The target is a polymerase beta nucleotidyltransferase domain-containing protein from Desulfobacteraceae bacterium IS3.

Target sequence: MEKNRISFLSIEYERKYLDMIRCMTLRIFQGHDCTIFLFGSRAEGKFQRGSDYDIGVSGLDEPTFFRLKARLSDEVEESLIPYKADVVNFDKVSEDFKNIALRNTVLWKRN

Starting nanobody, numbered sequentially rather than by an antibody scheme: QVQLQESGGGLVQPGGSLRLSCAASGTIDDDDLMGWYRQAPGKERELVASILDDGLALYAESVEGRFTISRDNVKNTLYLQMNSLKPEDTAMYYCRDSLNGSWGQGTQVTVSS

Predicted starting complex, target first:
């Protein structure tokens, strides 16, 4: 099957994308007292090629969160990363969502 | 504010090489994303390569394997090594800091037989 022929170069690029998104995120949110973590399929190790990055943030007031989310979205779109960063305000999600999402996370920044 | 000045363009035959330089006149923060863009006549400006301060780089499919972006954080200089140039690479080339960038004047690269 053509789409299942994953090269070592593909795996190396997936690591580059992750590292770049993490670095962009940490730079943009620098100086704010907040917690940032990767969740979803990429945090669980079950990601498929083409999966977006699910990034959780807690500890920010809502106007600050939206401003920083917009900056990250713009920077990822201006990069050569072929995926989106889905940034979620964990202070505003349901408890059911939290219970599922927080089962497997990778911490990027502690408050 | 960082000011950026591009240089190193020129006229070259297909298959040739050029090395572009971009000098920054201010302090670039750690982890800044920098990139090289190009604009061909009648086309929109496009990003062709980007790099973080630690050397992690990504490339547009059209230039991957032929172009190499690099940066020297001591000299505050961004480079683009362009090998195996094609007529399709003919464009005005610009460097930019993604967060602070004004566009400079650019440097012209012309690839013709």
């Amino acid at each position: 099957m053509e789409k299942n022929r994953i090269s070592f170069l593909s795996i190396e690029y997936e690591r580059k994308y992750l590292d770049m998104i993490r670095c962009m995120t940490l730079r943009i949110f620098q100086g704010h007292d907040c917690t940032i973590f990767l969740f979803g399929s990429r945090a669980e190790g079950k990601f498929q090629r083409g999966s977006d990055y699910d990034i959780g943030v807690s500890g920010l007031d809502e106007p600050t969160f939206f401003r920083l989310k917009a900056r990250l979205s713009d920077e990822v779109e201006e990069s050569l990363i072929p995926y989106k960063a889905d940034v979620v305000n964990f202070d505003k999600v349901s408890e059911d969502f939290k219970n599922i999402a927080l089962r497997n996370t990778v911490l990027w920044k502690r408050n | 504010q960082v000011q950026l000045q591009e240089s190193g363009g020129g006229l070259v035959q297909p298959g040739g090489s050029l090395r572009l330089s971009c000098a920054a006149s201010g302090t670039i923060d750690d982890d800044d994303l920098m990139g090289w863009y190009r604009q061909a006549p009648g086309k929109e400006r496009e990003l062709v390569a980007s790099i973080l301060d630690d050397g992690l780089a990504l490339y547009a499919e059209s230039v991957e394997g032929r172009f190499t972006i690099s940066r020297d954080n001591v000299k505050n200089t961004l480079y683009l090594q362009m090998n195996s140039l094609k007529p399709e690479d003919t464009a005005m080339y610009y460097c930019r800091d993604s967060l602070n960038g004004s566009w400079g004047q650019g440097t012209q690269v012309t690839v013709s037989s």

All structures and binding effects here are computed predictions, not experimental measurements.

## Candidate 1

Problem: In the binder's CDR1, D31E lengthens an acidic side chain and L33W adds a bulky ring. The starting design has no reliable pose, so its contacts are unknown. What happens?

Solution: The pair is predicted to impair binding and is dropped. This candidate cannot be placed reliably either, leaving the cause open.

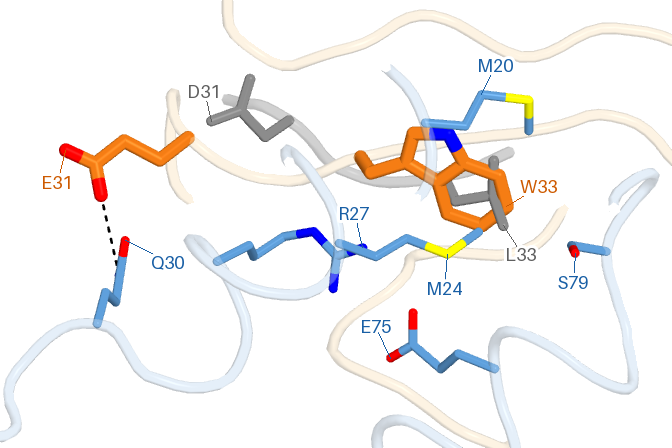
D31E and L33W, with old side chains gray, new ones orange, and target residues, including Met24, Arg27 and Glu75, blue. The close-ups each come from a single predicted structure, whose polar contacts are dashed; the description keeps to bonds found in a majority of the models.

## Candidate 2

Problem: L52I and L56Q replace two CDR2 leucines, whose contacts are unknown, with an isomer and a polar residue. Does it matter?

Solution: Predicted binding is about the same and the pose remains uncertain. The starting design stays as the parent sequence.

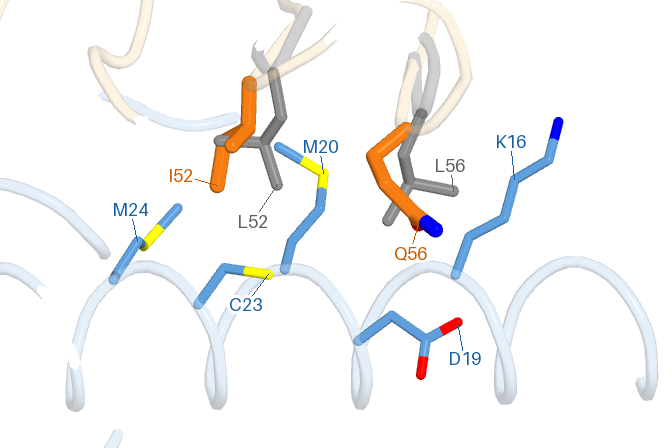
L52I and L56Q with target Asp19, Met20, Cys23 and Met24.

## Candidate 3

Problem: D31A removes the charge of binder Asp31, which has no established partner. Which way does the prediction move?

Solution: The predicted effect is negative, so Asp31 stays. Without a dependable pose, contacts offer no explanation.

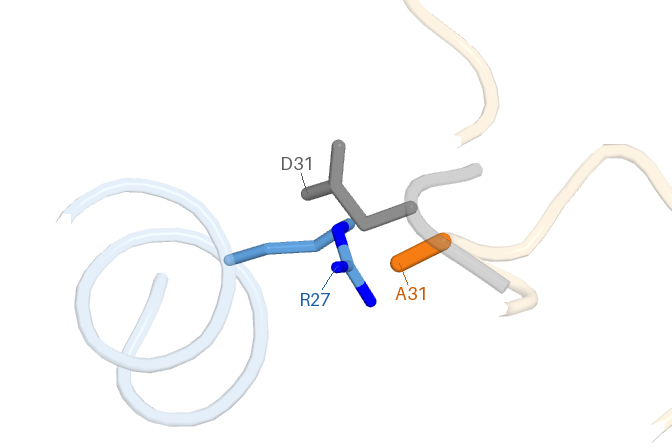
D31A with target Arg27, the old binder superimposed on the new pose.

## Candidate 4

Problem: L58V shortens a CDR2 leucine, also without known contacts, while keeping it hydrophobic. What follows?

Solution: This candidate is expected to be a weaker binder and is set aside. Leucine's reach may matter, though the pose is too uncertain to say.

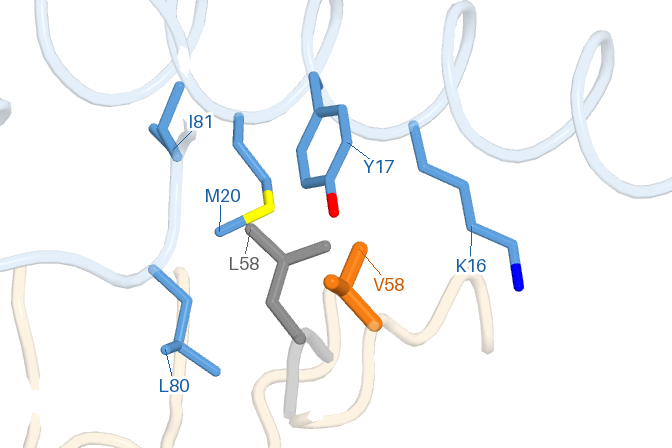
L58V with target Tyr17, Met20, Leu80 and Ile81.

## Candidate 5

Problem: What if L58S makes the same binder position small and polar?

Solution: The result is a predicted loss, again with no trustworthy pose. Valine and serine together suggest a preference for a larger hydrophobic side chain, and Leu58 remains.

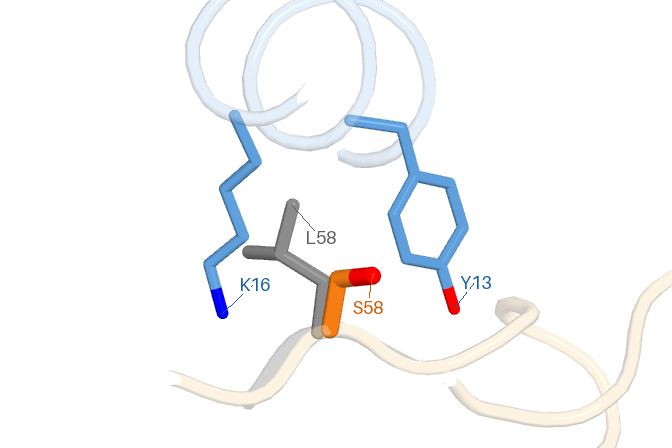
L58S with target Tyr13 and Lys16, the old binder superimposed on the new pose.

## Candidate 6

Problem: D54Y trades an acid for an aromatic ring in CDR2, and R96K swaps one positive residue for another in CDR3. Neither old residue has known partners. How does the pair fare?

Solution: It is predicted to improve binding and enters the parent sequence. A reliable pose emerges, with binder Lys96 forming a salt bridge to target Glu78 and binder Tyr54 making no consistent target contact. The charge pair may help anchor the nanobody, but neither replacement is tested alone.

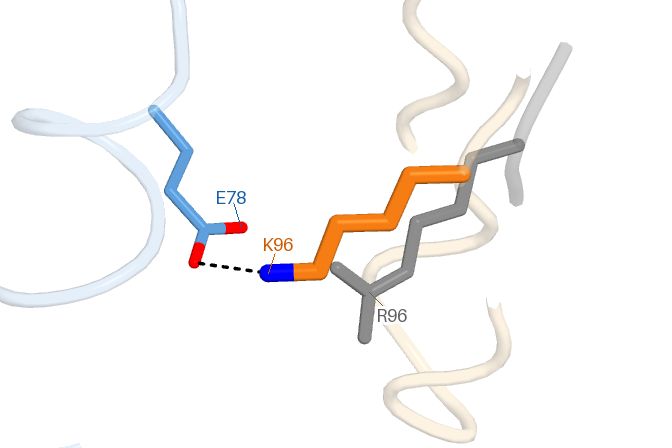
R96K with target Glu78.

## Candidate 7

Problem: L33I moves a side-chain branch and L52F adds a ring. Binder Leu33 rests against target Met24, Glu75, Glu78 and Ser79, and binder Leu52 against target Met20 and Met24. What is the effect?

Solution: A large predicted loss rules the pair out. The pose becomes uncertain again, perhaps because one or both new shapes fit poorly against the target's helices.

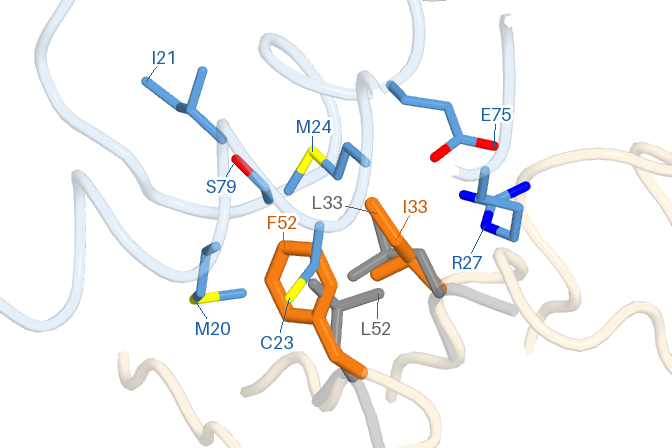
L33I and L52F superimposed on the parent's pose, with target Met20, Met24, Glu75 and Ser79.

## Candidate 8

Problem: D31S replaces an aspartate that touches target Arg27 and forms a backbone hydrogen bond with it. L99W enlarges a CDR3 leucine that only grazes target Arg71 and Glu75. What results?

Solution: This candidate is expected to be a stronger binder and becomes the parent sequence. Binder Trp99 lies against target Arg27, Ile28 and Arg71, with a backbone hydrogen bond to Arg71. Binder Ser31 hydrogen-bonds to target Arg27, which also gains packing and a salt bridge from binder Asp29. A like-charge approach between binder Asp32 and target Glu75 disappears. Broader packing and better charge pairing may both contribute, so the credit belongs to the pair.

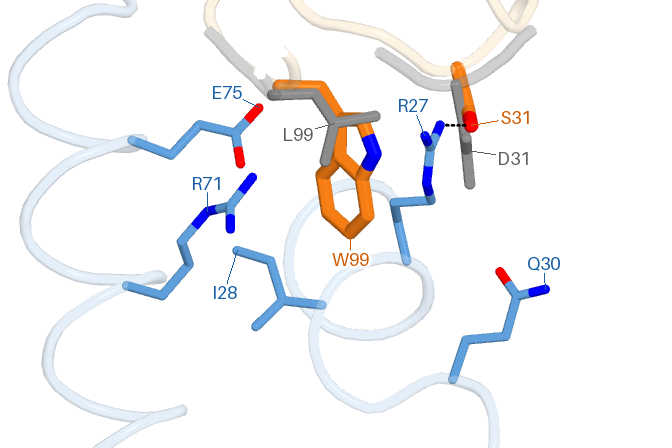
D31S and L99W with target Arg27, Ile28, Arg71 and Glu75.

## Candidate 9

Problem: L52V shortens the binder leucine that meets target Met20 and Met24. What does one less carbon do?

Solution: It is predicted to improve binding greatly and is carried forward. Binder Val52 now contacts target Cys23 and Met24. A compact hydrophobic group probably sits more comfortably against this sulfur-rich helix face.

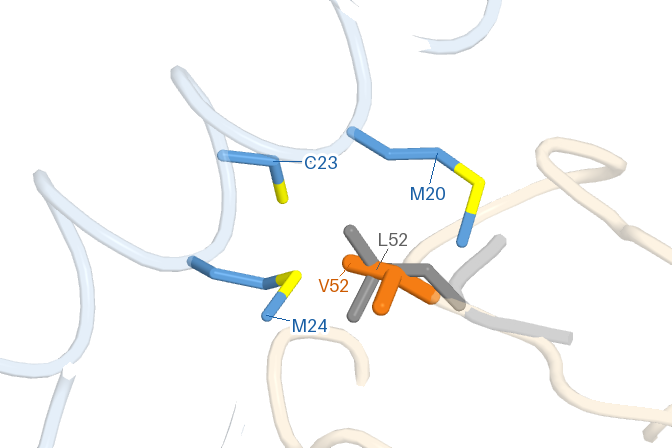
L52V with target Met20, Cys23 and Met24.

## Candidate 10

Problem: S98T adds a methyl to a serine that touches target Glu75 and hydrogen-bonds to target Glu78. W99L removes the ring lying against target Arg27, Ile28 and Arg71. How does this compare?

Solution: The predicted effect is strongly negative, and neither is kept. Binder Thr98 touches both glutamates without the hydrogen bond, while binder Leu99 exchanges target Ile28 for Glu75. Binder Leu33 and Leu47 also lose contact with target Glu78. Either replacement could be loosening this region.

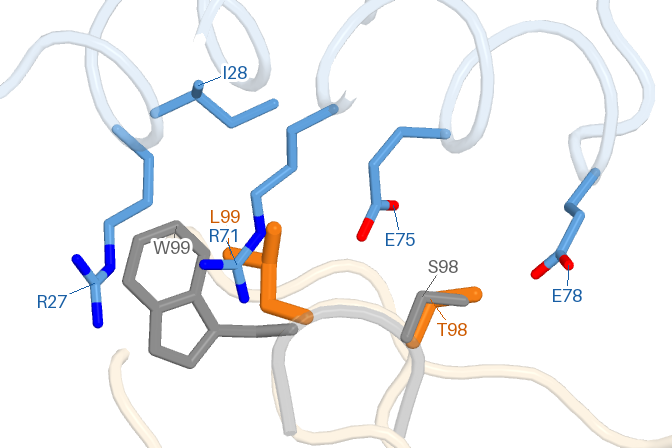
S98T and W99L with target Ile28, Arg71, Glu75 and Glu78.

## Candidate 11

Problem: S31D and W99L restore two starting residues with binder Val52 now present. The serine touches target Arg27, and the tryptophan target Arg27, Ile28 and Arg71. What happens in this setting?

Solution: A much weaker binder is expected, so the parent sequence stands. Binder Asp31 regains its backbone hydrogen bond to target Arg27, but binder Leu99 merely brushes target Arg71. Binder Asp29 loses its packing and Ser98 its hydrogen bond. The Ser31 and Trp99 pair appears to support neighboring contacts too.

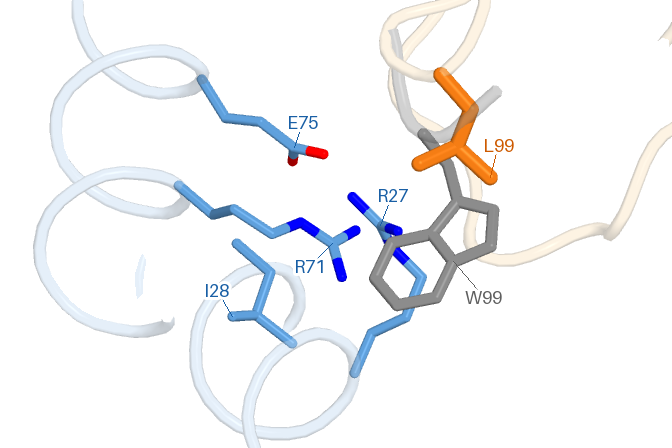
W99L with target Arg27, Ile28, Arg71 and Glu75.

## Candidate 12

Problem: S31A removes the hydroxyl from the binder serine beside target Arg27. Is there a difference?

Solution: The predicted effect is roughly neutral, and serine stays. Alanine keeps the contact, suggesting that the hydroxyl is dispensable in this parent sequence.

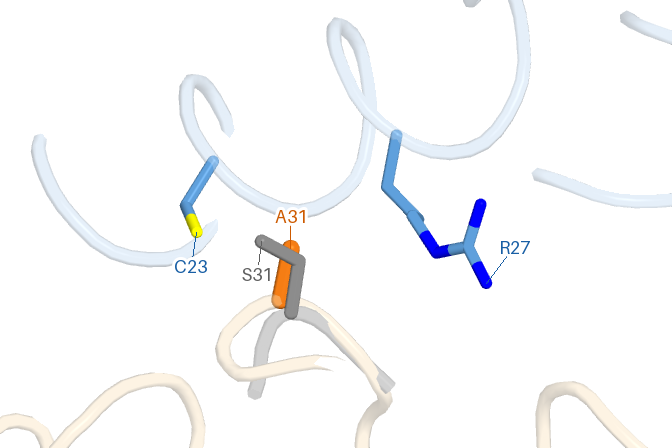
S31A with target Cys23 and Arg27.

## Candidate 13

Problem: Y59R puts a positive charge where a CDR2 tyrosine skims target Leu80. What follows?

Solution: Predicted binding is essentially unchanged, and tyrosine is retained. Arginine makes the same marginal contact, so this position probably contributes little.

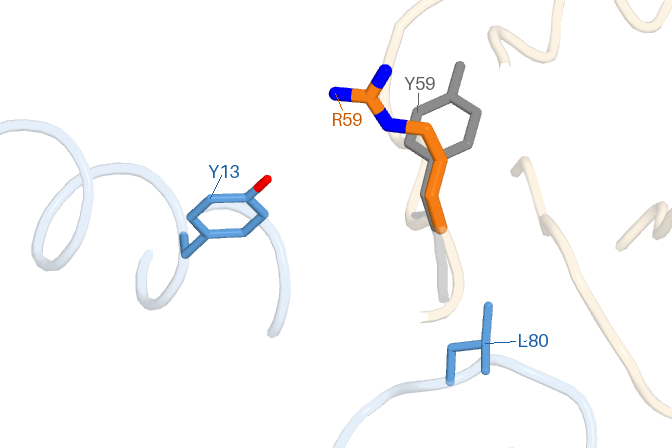
Y59R with target Tyr13 and Leu80.

## Candidate 14

Problem: K96L makes the salt-bridge partner of target Glu78 hydrophobic. W99Y shrinks the aromatic group against target Arg27, Ile28 and Arg71. How does the design respond?

Solution: The pair is predicted to impair binding severely and is discarded. No reliable pose remains. Removing the salt bridge is a plausible cause, but its effect cannot be separated from the ring change.

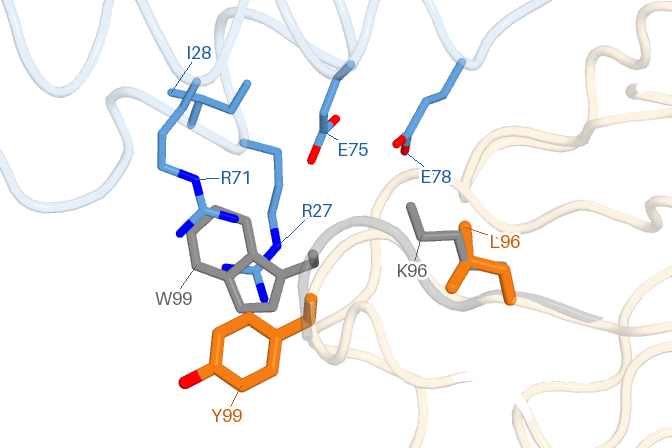
K96L and W99Y superimposed on the parent's pose, with target Arg27, Ile28, Arg71 and Glu78.

## Candidate 15

Problem: D32N neutralizes a binder aspartate salt-bridged to target Arg27. W99A cuts the side chain against target Arg27, Ile28 and Arg71 down to a methyl. What is the outcome?

Solution: There is a predicted loss, and neither replacement is adopted. Both new residues scarcely reach the target, which suggests a cost from the missing salt bridge, the missing packing, or both. A new backbone hydrogen bond from binder Ser31 to target Arg27 may partly compensate.

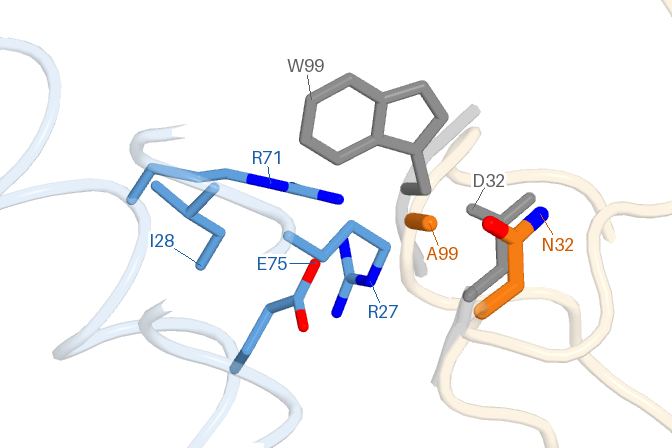
D32N and W99A with target Arg27, Ile28, Arg71 and Glu75.

## Candidate 16

Problem: L56Y introduces an aromatic ring where binder Leu56 lies against target Asp19 and Met20. What does it do?

Solution: This candidate is expected to be a far weaker binder and is dropped. Tyrosine keeps both contacts, but binder framework residue Glu64 loses its hydrogen bond to target Tyr13. The ring may shift the nanobody, though the contacts do not fully explain so large an effect.

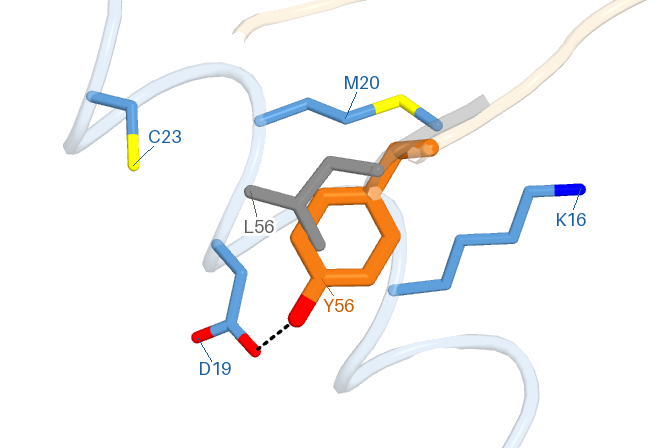
L56Y with target Lys16, Asp19, Met20 and Cys23.

## Candidate 17

Problem: L56I changes the branching of that same leucine beside target Asp19 and Met20. How does it fare?

Solution: There is no clear predicted gain or loss, so leucine stays. Isoleucine touches the same residues, while packing around target Met20 and Met24 rearranges. The site seems to tolerate an aliphatic side chain of equal size.

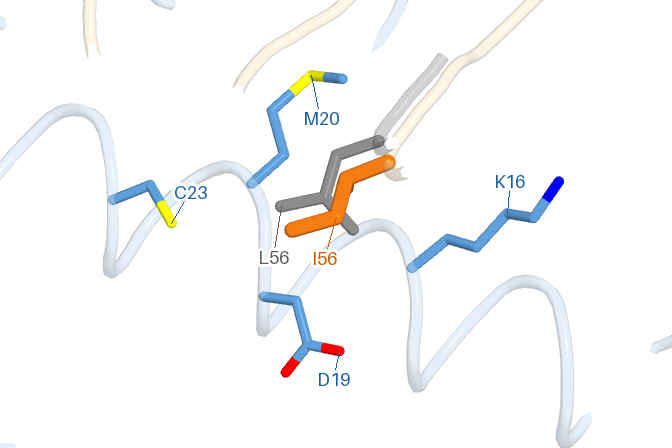
L56I with target Lys16, Asp19, Met20 and Cys23.

## What the predictions favor

Candidate 9 is the best design overall. It carries D31S, L52V, D54Y, R96K and L99W, has a confidently modelled interface, and is expected to be a far stronger binder than the start.

Final sequence: QVQLQESGGGLVQPGGSLRLSCAASGTIDDSDLMGWYRQAPGKERELVASIVDYGLALYAESVEGRFTISRDNVKNTLYLQMNSLKPEDTAMYYCKDSWNGSWGQGTQVTVSS

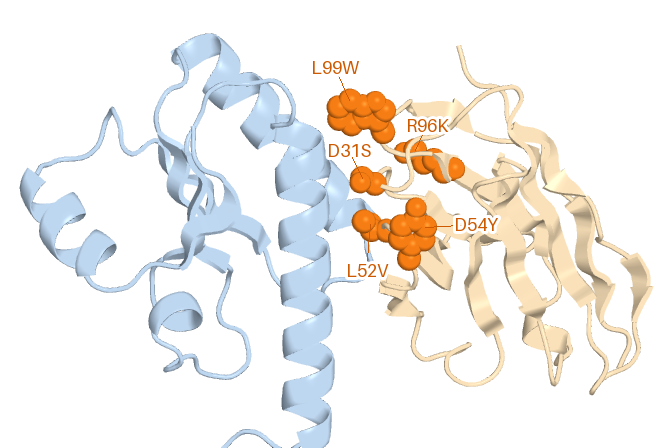
The final complex, with the target pale blue, the binder pale orange, and side chains that differ from the start as orange spheres.

Against the target helix bearing Met20, Cys23 and Met24, the predictions favor aliphatic CDR2 residues: compact valine at 52, leucine or isoleucine at 56, and leucine at 58, which also reaches target Tyr17, Leu80 and Ile81. Binder Leu33 and Leu47 cover the region around target Glu78 and Ser79. Binder Ser50, Ala57 and Glu64 add hydrogen bonds to target Ser79, Lys16 and Tyr13, respectively.

At the charged patches, the favored design pairs binder Lys96 and Ser98 with target Glu78, sets binder Asp32 opposite target Arg27, and spreads binder Trp99 across target Arg27, Ile28 and Arg71. These preferences come from paired replacements, so their individual weights are uncertain. Binder position 31 accepts serine or alanine in the final design, and 59 accepts tyrosine or arginine.

The predictions argue against tyrosine at binder position 56 and, in the starting design, against shortening Leu58. They also disfavor the combinations that put phenylalanine at 52, shrink Trp99, or remove the charge at 32 or 96.